Student: A tyrosine sits on a helix of our target, a YCII-related domain-containing protein from Micrococcales. What does an antibody Fv need to fit the surface around it?

The target is: MAQEYVVLLHGDERVWAEAEEAARATAYAAHGRFVEQCEERGHTITGGAELAPAGTSLLVRVPEVGGAPVVTDGPFLETVEQLGGYYQVRTDDVHDLARLVAGLLLGPEDGTVEIRPVVTEGETEAAGADVAARATADA

The starting Fv is: VH: QVQLLESGAELARPGASVKLSCKASGYFFLFLPIQWVRQRPGQGLEWIGAIIPFGNSTRYSQKFKGKATLTADTSSSTASMQLSSLASEDSAVYYCARGVDTPDYWGQGTSVTVSS VL: DIQMTQSPSSLSASLGGKVTITCKANQDIDGDLAWYQHKPGKGPRLLIYYADKLKSGISSRFSGSGSGRDYSFSISNLEPEDAATYYCLQYNFIPYTFGGGTKLEIK

Structure prediction before any mutation:
């Protein structure tokens, strides 16, 4: 049964910002190849974007139950690696997806990619039908 | 289904500019380059250039620098090519196609006719 | 720019037959060669990439081979719908360059 995942791309924003134009172009070409490989191997990309620097984000908190919101600027965590982009991918083989994702990590920044499954209520009914279909195929 | 739908035929006078569009559907548009190719009457195919829609990163054949300008709008999944300072030798069918390396899906072509 | 010399410029063949078309690059293109079918009023159609890889959904009657500078493309068991112009494309070096084309007529 195909499951939806979010592919979270973390990296050092300073290294990316300071990269030469040619290095950026090479990184974008690697993303194009990732998209092509996903198509070839049955991983469906349903969304994605590159994100602006974490410092441009807004953080919203309500420090007291029922109280007024407090809005401040990011980043959420003061770490070297920040979330810089994402993909939404539907696949029935997340380990194969992980192998393709490794190609995105050969760029100039020292980054990490997290692949996390998406939880939805509609997935429970689809998962029930898919489990029945898999049980038939396993016979 | 991957589909590239190109804009309709253009008739232009010498010295004018035209903007051709290529609407993509059925795939994740953002990082797959759109390439442009032309065919002049009675001639073979000629590569013009390519654009990566995210960030509008472009590459051009030297012959077409200054003649062609490639852009992309990711919100509408549309790539565009503007042809400037049109001359009779710019009369051709212009194709858009997608692919990182060799193009794998092509539009139907847009005819551009330059006449006085 | 890489020059691609495609031969022949035209040919005529019978149904059920086989044809072979060649492309020669003026320098090594490391197998980055594709073959396209082009019919009037339509966009080109990718048949073969990486010299010998059949595009998904394309009939196995089409085949390619070659390396270095010398590449070949064949159509076996010719059908009426194979009448078209065929082009090679090198995509190792920018700008990408096409061969001059081969017009195939089916008798």
């Amino acid at each position: 049964m195909a499951q939806e995942y979010v592919v979270l791309l973390h990296g050092d924003e300073r290294v990316w910002a300071e990269a030469e134009e040619a290095a950026r172009a090479t990184a974008y070409a690697a993303h194009g190849r990732f998209v092509e490989q996903c198509e070839e191997r049955g991983h469906t990309i349903t969304g994605g974007a590159e994100l602006a620097p974490a410092g441009t984000s807004l953080l919203v908190r309500v420090p007291e139950v029922g109280g007024a919101p407090v809005v401040t600027d990011g980043p959420f965590l003061e770490t070297v690696e920040q979330l810089g982009g994402y993909y939404q991918v539907r696949t029935d083989d997340v380990h194969d997806l992980a192998r393709l994702v490794a190609g995105l990590l050969l760029g100039p920044e020292d980054g990490t990619v997290e692949i996390r499954p998406v939880v939805t209520e509609g997935e429970t009914e689809a998962a029930g039908a898919d489990v029945a279909a898999r049980a038939t195929a396993d016979a | 289904q991957v589909q590239l739908l190109e804009s309709g035929a253009e008739l232009a006078r010498p010295g004018a500019s035209v903007k051709l569009s290529c609407k993509a559907s059925g795939y994740f548009f953002l990082f797959l380059p759109i390439q442009w190719v032309r065919q002049r009457p009675g001639q073979g195919l000629e590569w013009i250039g390519a654009i990566i829609p995210f960030g509008n990163s472009t590459r051009y054949s030297q012959k077409f620098k200054g003649k062609a300008t490639l852009t992309a709008d990711t919100s509408s999944s549309t790539a565009s090519m503007q042809l400037s300072s049109l001359a009779s030798e710019d009369s051709a069918v212009y194709y858009c196609a997608r692919g990182v390396d060799t193009p794998d899906y092509w539009g139907q072509g847009t005819s551009v006719t330059v006449s006085s | 720019d890489i020059q691609m010399t495609q031969s022949p410029s035209s040919l005529s063949a019978s149904l059920g037959g086989k044809v072979t078309i060649t492309c020669k690059a003026n320098q090594d293109i490391d197998g980055d060669l594709a073959w396209y079918q082009h019919k009037p009023g339509k966009g080109p159609r990718l048949l073969i990439y990486y010299a010998d890889k059949l595009k998904s959904g394309i009939s196995s009657r089409f085949s390619g081979s070659g390396s270095g500078r010398d590449y070949s493309f064949s159509i076996s068991n010719l059908e009426p719908e194979d009448a078209a112009t065929y082009y090679c494309l090198q995509y190792n070096f920018i700008p990408y360059t096409f061969g001059g084309g081969t017009k195939l007529e089916i008798k």

Tutor: That tyrosine is target Y28. Numbering runs sequentially along each chain, not by an antibody scheme, and binder residues are marked VH or VL. Every structure and binding change here is computed, not measured.

Student: What happens to predicted binding if we go with VH F31Y/L32V/V100T?

Tutor: It improves, and this mutant becomes the incumbent, the design that further edits build on. The start has no reliable placement on the target. Now, in CDR-H1, VH Y31 lies against target Y28, H31 and Y87 and hydrogen-bonds to E50, while VH V32 meets target V35. In CDR-H3, VH T100 contacts target A29 and R33 and hydrogen-bonds to E36 through both backbone and side chain. The added hydroxyls plausibly suit those glutamates, but the three edits share the credit.

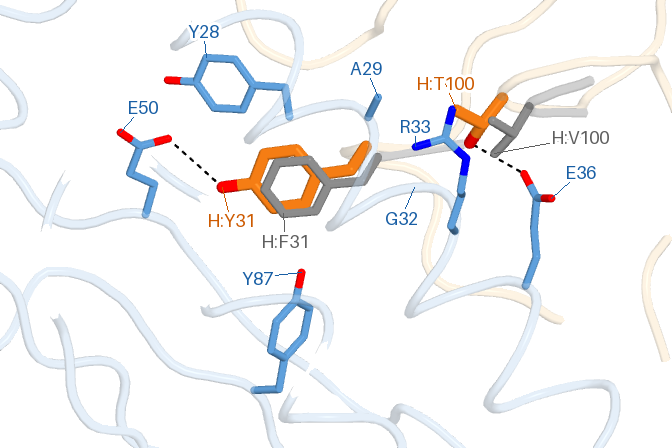
VH F31Y and V100T near target Y28, R33, E36, E50 and Y87, with old side chains gray, new ones orange and target residues blue. Each close-up shows one of several predicted models, with close polar atoms joined by dashes; the text counts only contacts that most of the models share.

Student: Is VH F28L/F54L/T100F expected to increase affinity?

Tutor: No; a large decrease is expected, and the mutant has no dependable pose. In the incumbent, VH F28 in CDR-H1 covers target V35, I45, G47, G48 and Y87, and VH F54 in CDR-H2 rests against target Y28 and E50. Leucines replace both flat rings, while phenylalanine at VH 100 exchanges a hydroxyl for bulk beside target E36. Any of these could be responsible.

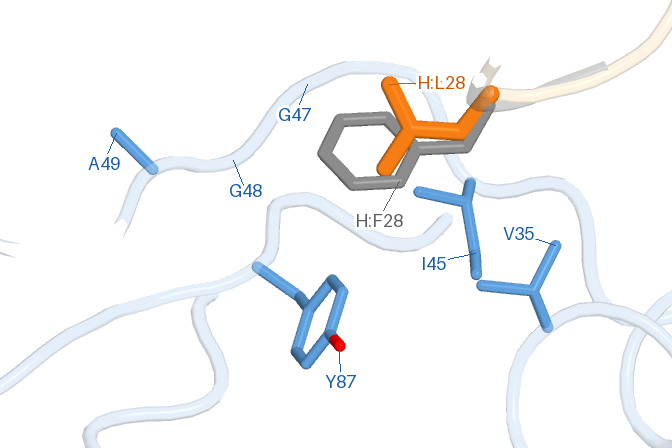
VH F28L, laid onto the earlier design's pose, beside target V35, I45, G47, G48 and Y87.

Student: Is VH F28L/V32M a predicted gain in affinity?

Tutor: No, modelled affinity falls sharply, with no trustworthy placement. Target G47 and G48 have no side chains, so their strand probably offers a flat surface that suits a ring better than leucine. Methionine also lengthens the side chain facing target V35, and this pair alone cannot separate the two effects.

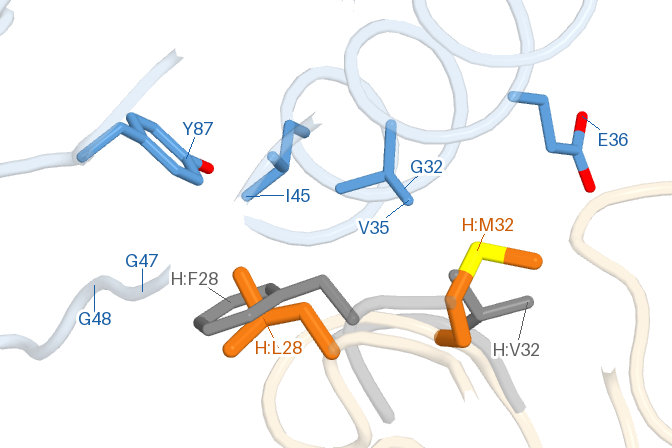
VH F28L and V32M with target G32, V35, I45, G47, G48 and Y87.

Student: Before I put VH Y31L/R98K on the order sheet, is it predicted to hurt binding?

Tutor: Yes, predicted binding suffers badly, and the pose becomes uncertain. Leucine lacks both the ring that meets target Y28, H31 and Y87 and the hydroxyl for E50. VH R98 in CDR-H3 forms a salt bridge with target E39; lysine keeps the charge but may not match arginine's reach.

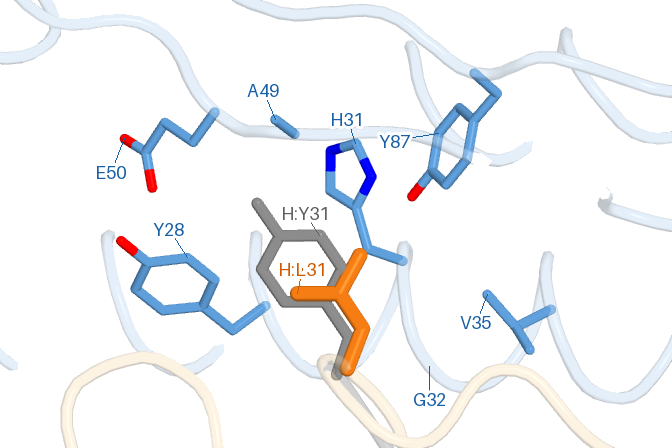
VH Y31L among target Y28, H31, E50 and Y87.

Student: What is the expected outcome of VH F28E/F54D relative to the incumbent?

Tutor: Likely much impaired, with no convincing complex. Both rings become acids. I infer that glutamate at VH 28 is costly to bury near target V35 and I45, and that aspartate at VH 54 may repel target E50.

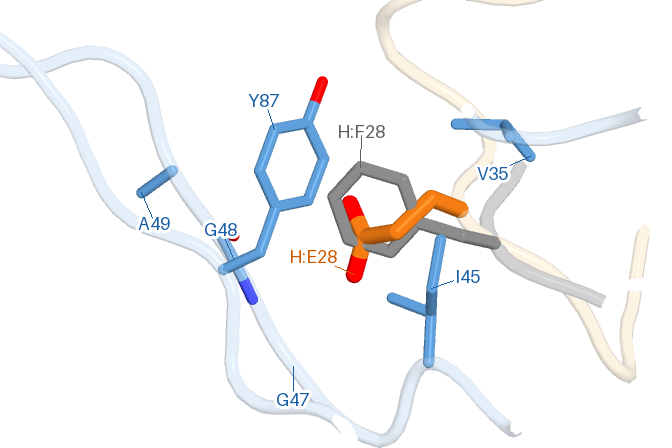
VH F28E beside target V35, I45, G47, G48 and Y87.

Student: What is the expected affinity change for VH V32M alone?

Tutor: A large predicted decrease; this one edit is enough to unsettle the pose. Compact VH V32 sits against target V35 on the helix, and there seems to be no room for a longer side chain. It could therefore account for the VH F28L/V32M result, leaving the cost of that leucine unknown.

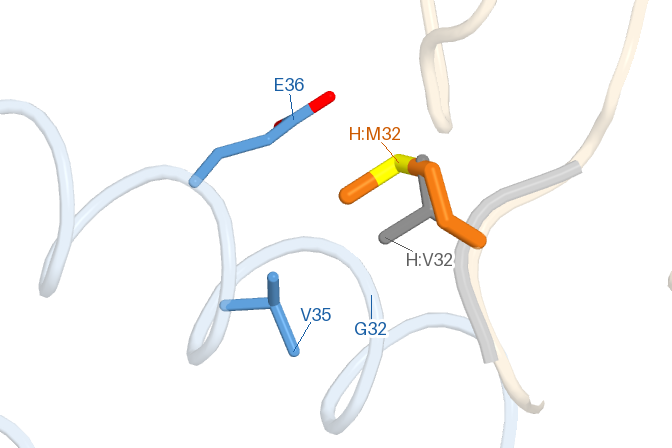
VH V32M next to target G32, V35 and E36.

Student: What happens to modelled binding with VH F28Y/D101E?

Tutor: It gets much weaker in the model, which no longer places the Fv reliably. Tyrosine brings a hydroxyl to the largely nonpolar patch under VH F28. Glutamate lengthens VH D101, the CDR-H3 residue that forms a salt bridge with target R33. Both edits look conservative, so the fit may be exacting at one or both positions.

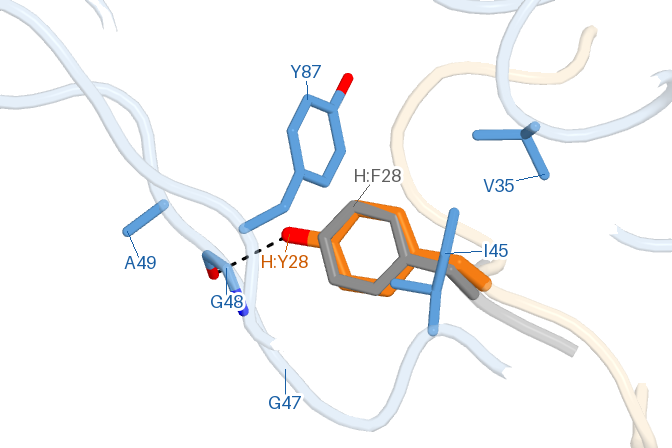
VH F28Y with target V35, I45, G47, G48 and Y87.

Student: Should we expect VH Y27E/G99N/T100S to raise affinity?

Tutor: No; a steep drop is expected, without a clear pose. VH Y27 only grazes target E39, and VH G99 only grazes target E36, but light contact need not mean freedom to change. Glutamate could repel target E39, asparagine could crowd the loop, and serine lacks the threonine methyl that may help against target A29 and R33.

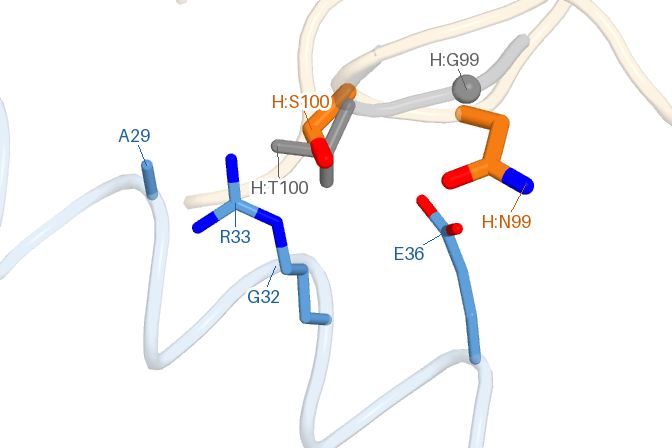
VH T100S and G99N, laid onto the earlier design's pose, near target A29, G32, R33 and E36.

Student: Does VH F54Q come out as a gain-of-affinity edit?

Tutor: Yes, predicted affinity improves greatly, and this mutant is the new incumbent. Glutamine keeps the phenylalanine's contacts with target Y28 and E50 and adds a hydrogen bond to E50. Its amide gives that carboxylate a polar partner, which probably explains the gain.

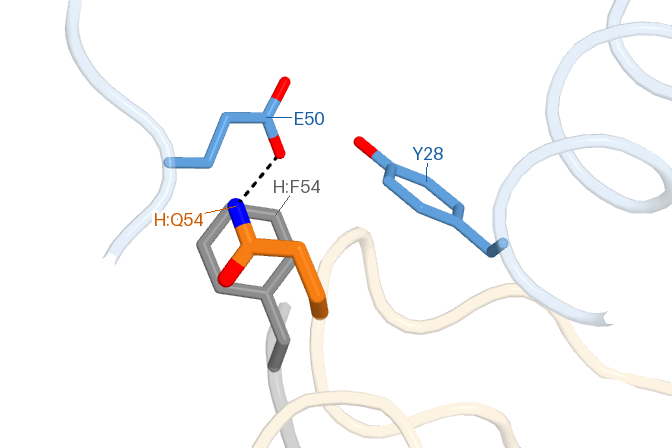
VH F54Q beside target Y28 and E50.

Student: Before I order VH S57I with VL D30N, is the pair expected to hurt binding?

Tutor: No, it is predicted to help, and both edits join the incumbent. VH S57 in CDR-H2 hardly reaches target E21 and A25, whereas isoleucine settles against both and against target Y28. VL 30, in CDR-L1, has no lasting target contact before or after. The added nonpolar surface is the likelier cause, though neither edit is tested alone.

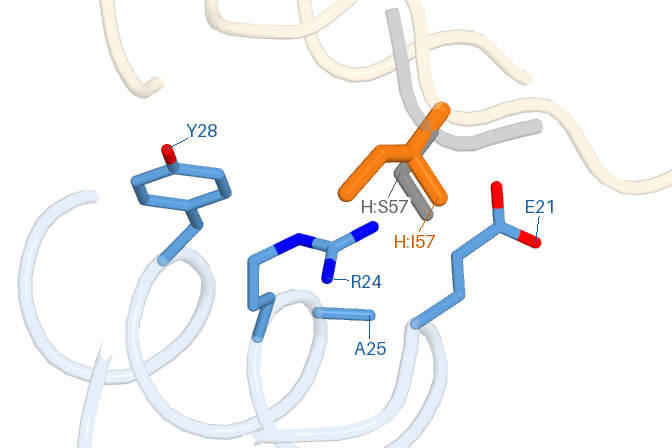
VH S57I with target E21, R24, A25 and Y28.

Student: How is VH R98N/T100Q/D101E expected to compare with that incumbent?

Tutor: Likely far worse, with no credible placement. Asparagine removes the charge that pairs with target E39, and glutamate alters the reach toward target R33. VH T100 by now hydrogen-bonds to the backbone of target R33 as well as to E36, a close arrangement that the longer glutamine probably cannot reproduce.

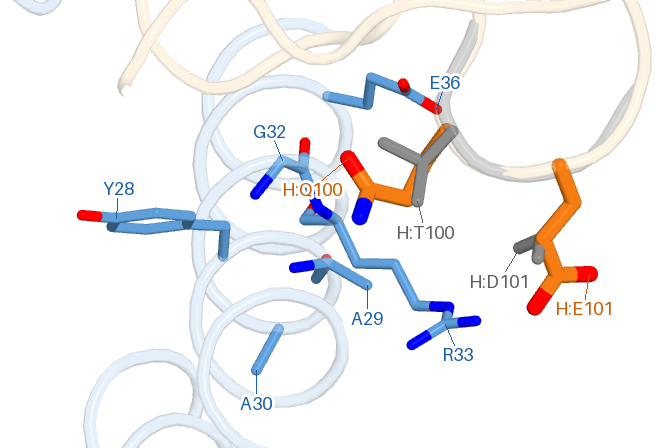
VH T100Q and D101E, laid onto the earlier design's pose, near target A29, R33 and E36.

Student: What affinity change is expected for VH Y31S?

Tutor: A large computed decrease, although the mutant still has a defined pose. The incumbent's VH Y31 touches target Y28, H31 and Y87, while serine reaches only target H31. Elsewhere, VH I52 loses target A25 and VH I57 loses target E21, though VH T100 gains target G32. The earlier hydrogen bond from VH Y31 to target E50 is already absent in the incumbent, so the loss points to the ring's packing.

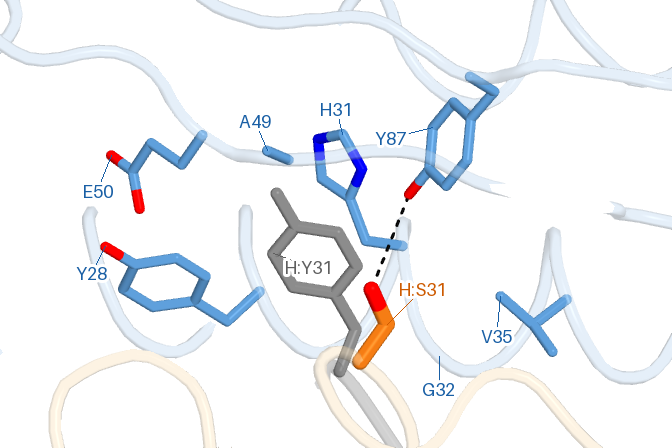
VH Y31S among target Y28, H31, E50 and Y87.

Student: And what happens to predicted binding with VH Y31S/R98E/T100N?

Tutor: It is predicted to weaken greatly, and no reliable pose emerges. The serine is already costly alone. In addition, glutamate at VH 98 would turn the salt bridge with target E39 into a repulsion, and asparagine may disturb the hydrogen bonds to target R33 and E36.

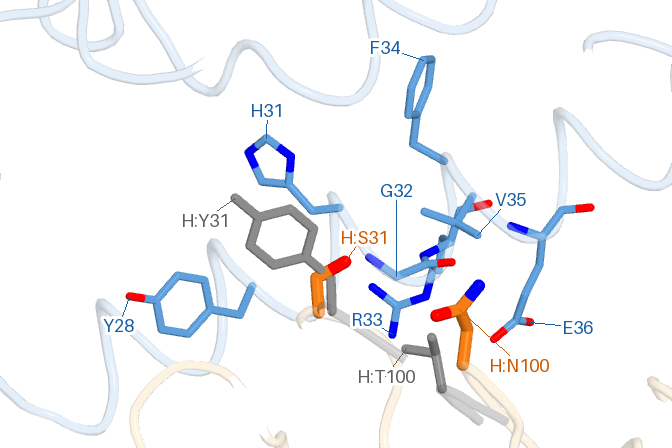
VH Y31S and T100N, laid onto the earlier design's pose, with target Y28, H31, R33 and E36.

Student: Is VH F28S/G99E/D101E expected to increase affinity?

Tutor: No; a large decrease is expected, and the placement is again unresolved. Serine is too small to cover the patch under VH F28, VH G99E puts an acid near target E36, and VH D101E may strain the bridge to target R33. Their separate costs are unknown.

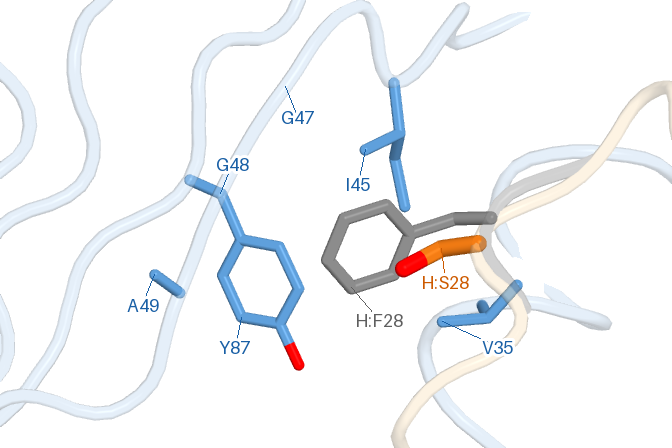
VH F28S, laid onto the earlier design's pose, beside target V35, I45, G47, G48 and Y87.

Student: Which design is best overall?

Tutor: The one carrying VH F31Y/L32V/F54Q/S57I/V100T and VL D30N. It is predicted to bind far better than the start, with a confidently modelled interface.

Its sequence is: VH: QVQLLESGAELARPGASVKLSCKASGYFFLYVPIQWVRQRPGQGLEWIGAIIPQGNITRYSQKFKGKATLTADTSSSTASMQLSSLASEDSAVYYCARGTDTPDYWGQGTSVTVSS VL: DIQMTQSPSSLSASLGGKVTITCKANQDINGDLAWYQHKPGKGPRLLIYYADKLKSGISSRFSGSGSGRDYSFSISNLEPEDAATYYCLQYNFIPYTFGGGTKLEIK

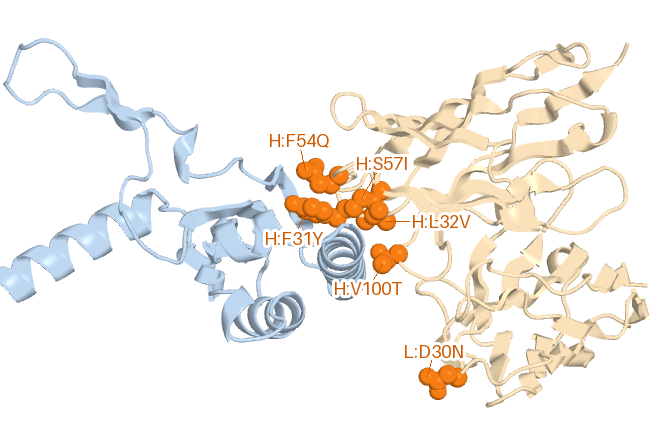
The whole final complex, with the target pale blue, the binder pale orange and side chains that differ from the start as orange spheres.

Student: So what does this target want from a binder?

Tutor: The predictions favor an interface carried by VH. In CDR-H1, that means phenylalanine at VH 28 over target G47 and G48, tyrosine at VH 31 among the target's aromatic rings, and compact valine at VH 32. In CDR-H2, they favor isoleucines at VH 52 and 57 against target A25 and Y28, and a neutral hydrogen-bond donor, glutamine, at VH 54 for target E50. In CDR-H3, VH R98, T100 and D101 pair with target E39, E36 and R33 respectively, though none is edited alone. VH D104 lies near the like charges of target E36 and E39, an untested weakness.

The clearest things to avoid are lengthening VH 32 to methionine and shrinking VH 31 to serine. With less certainty, since those edits come in groups, the predictions also argue against replacing VH F28, disturbing the CDR-H3 pairings, or adding acids beside the target's glutamates.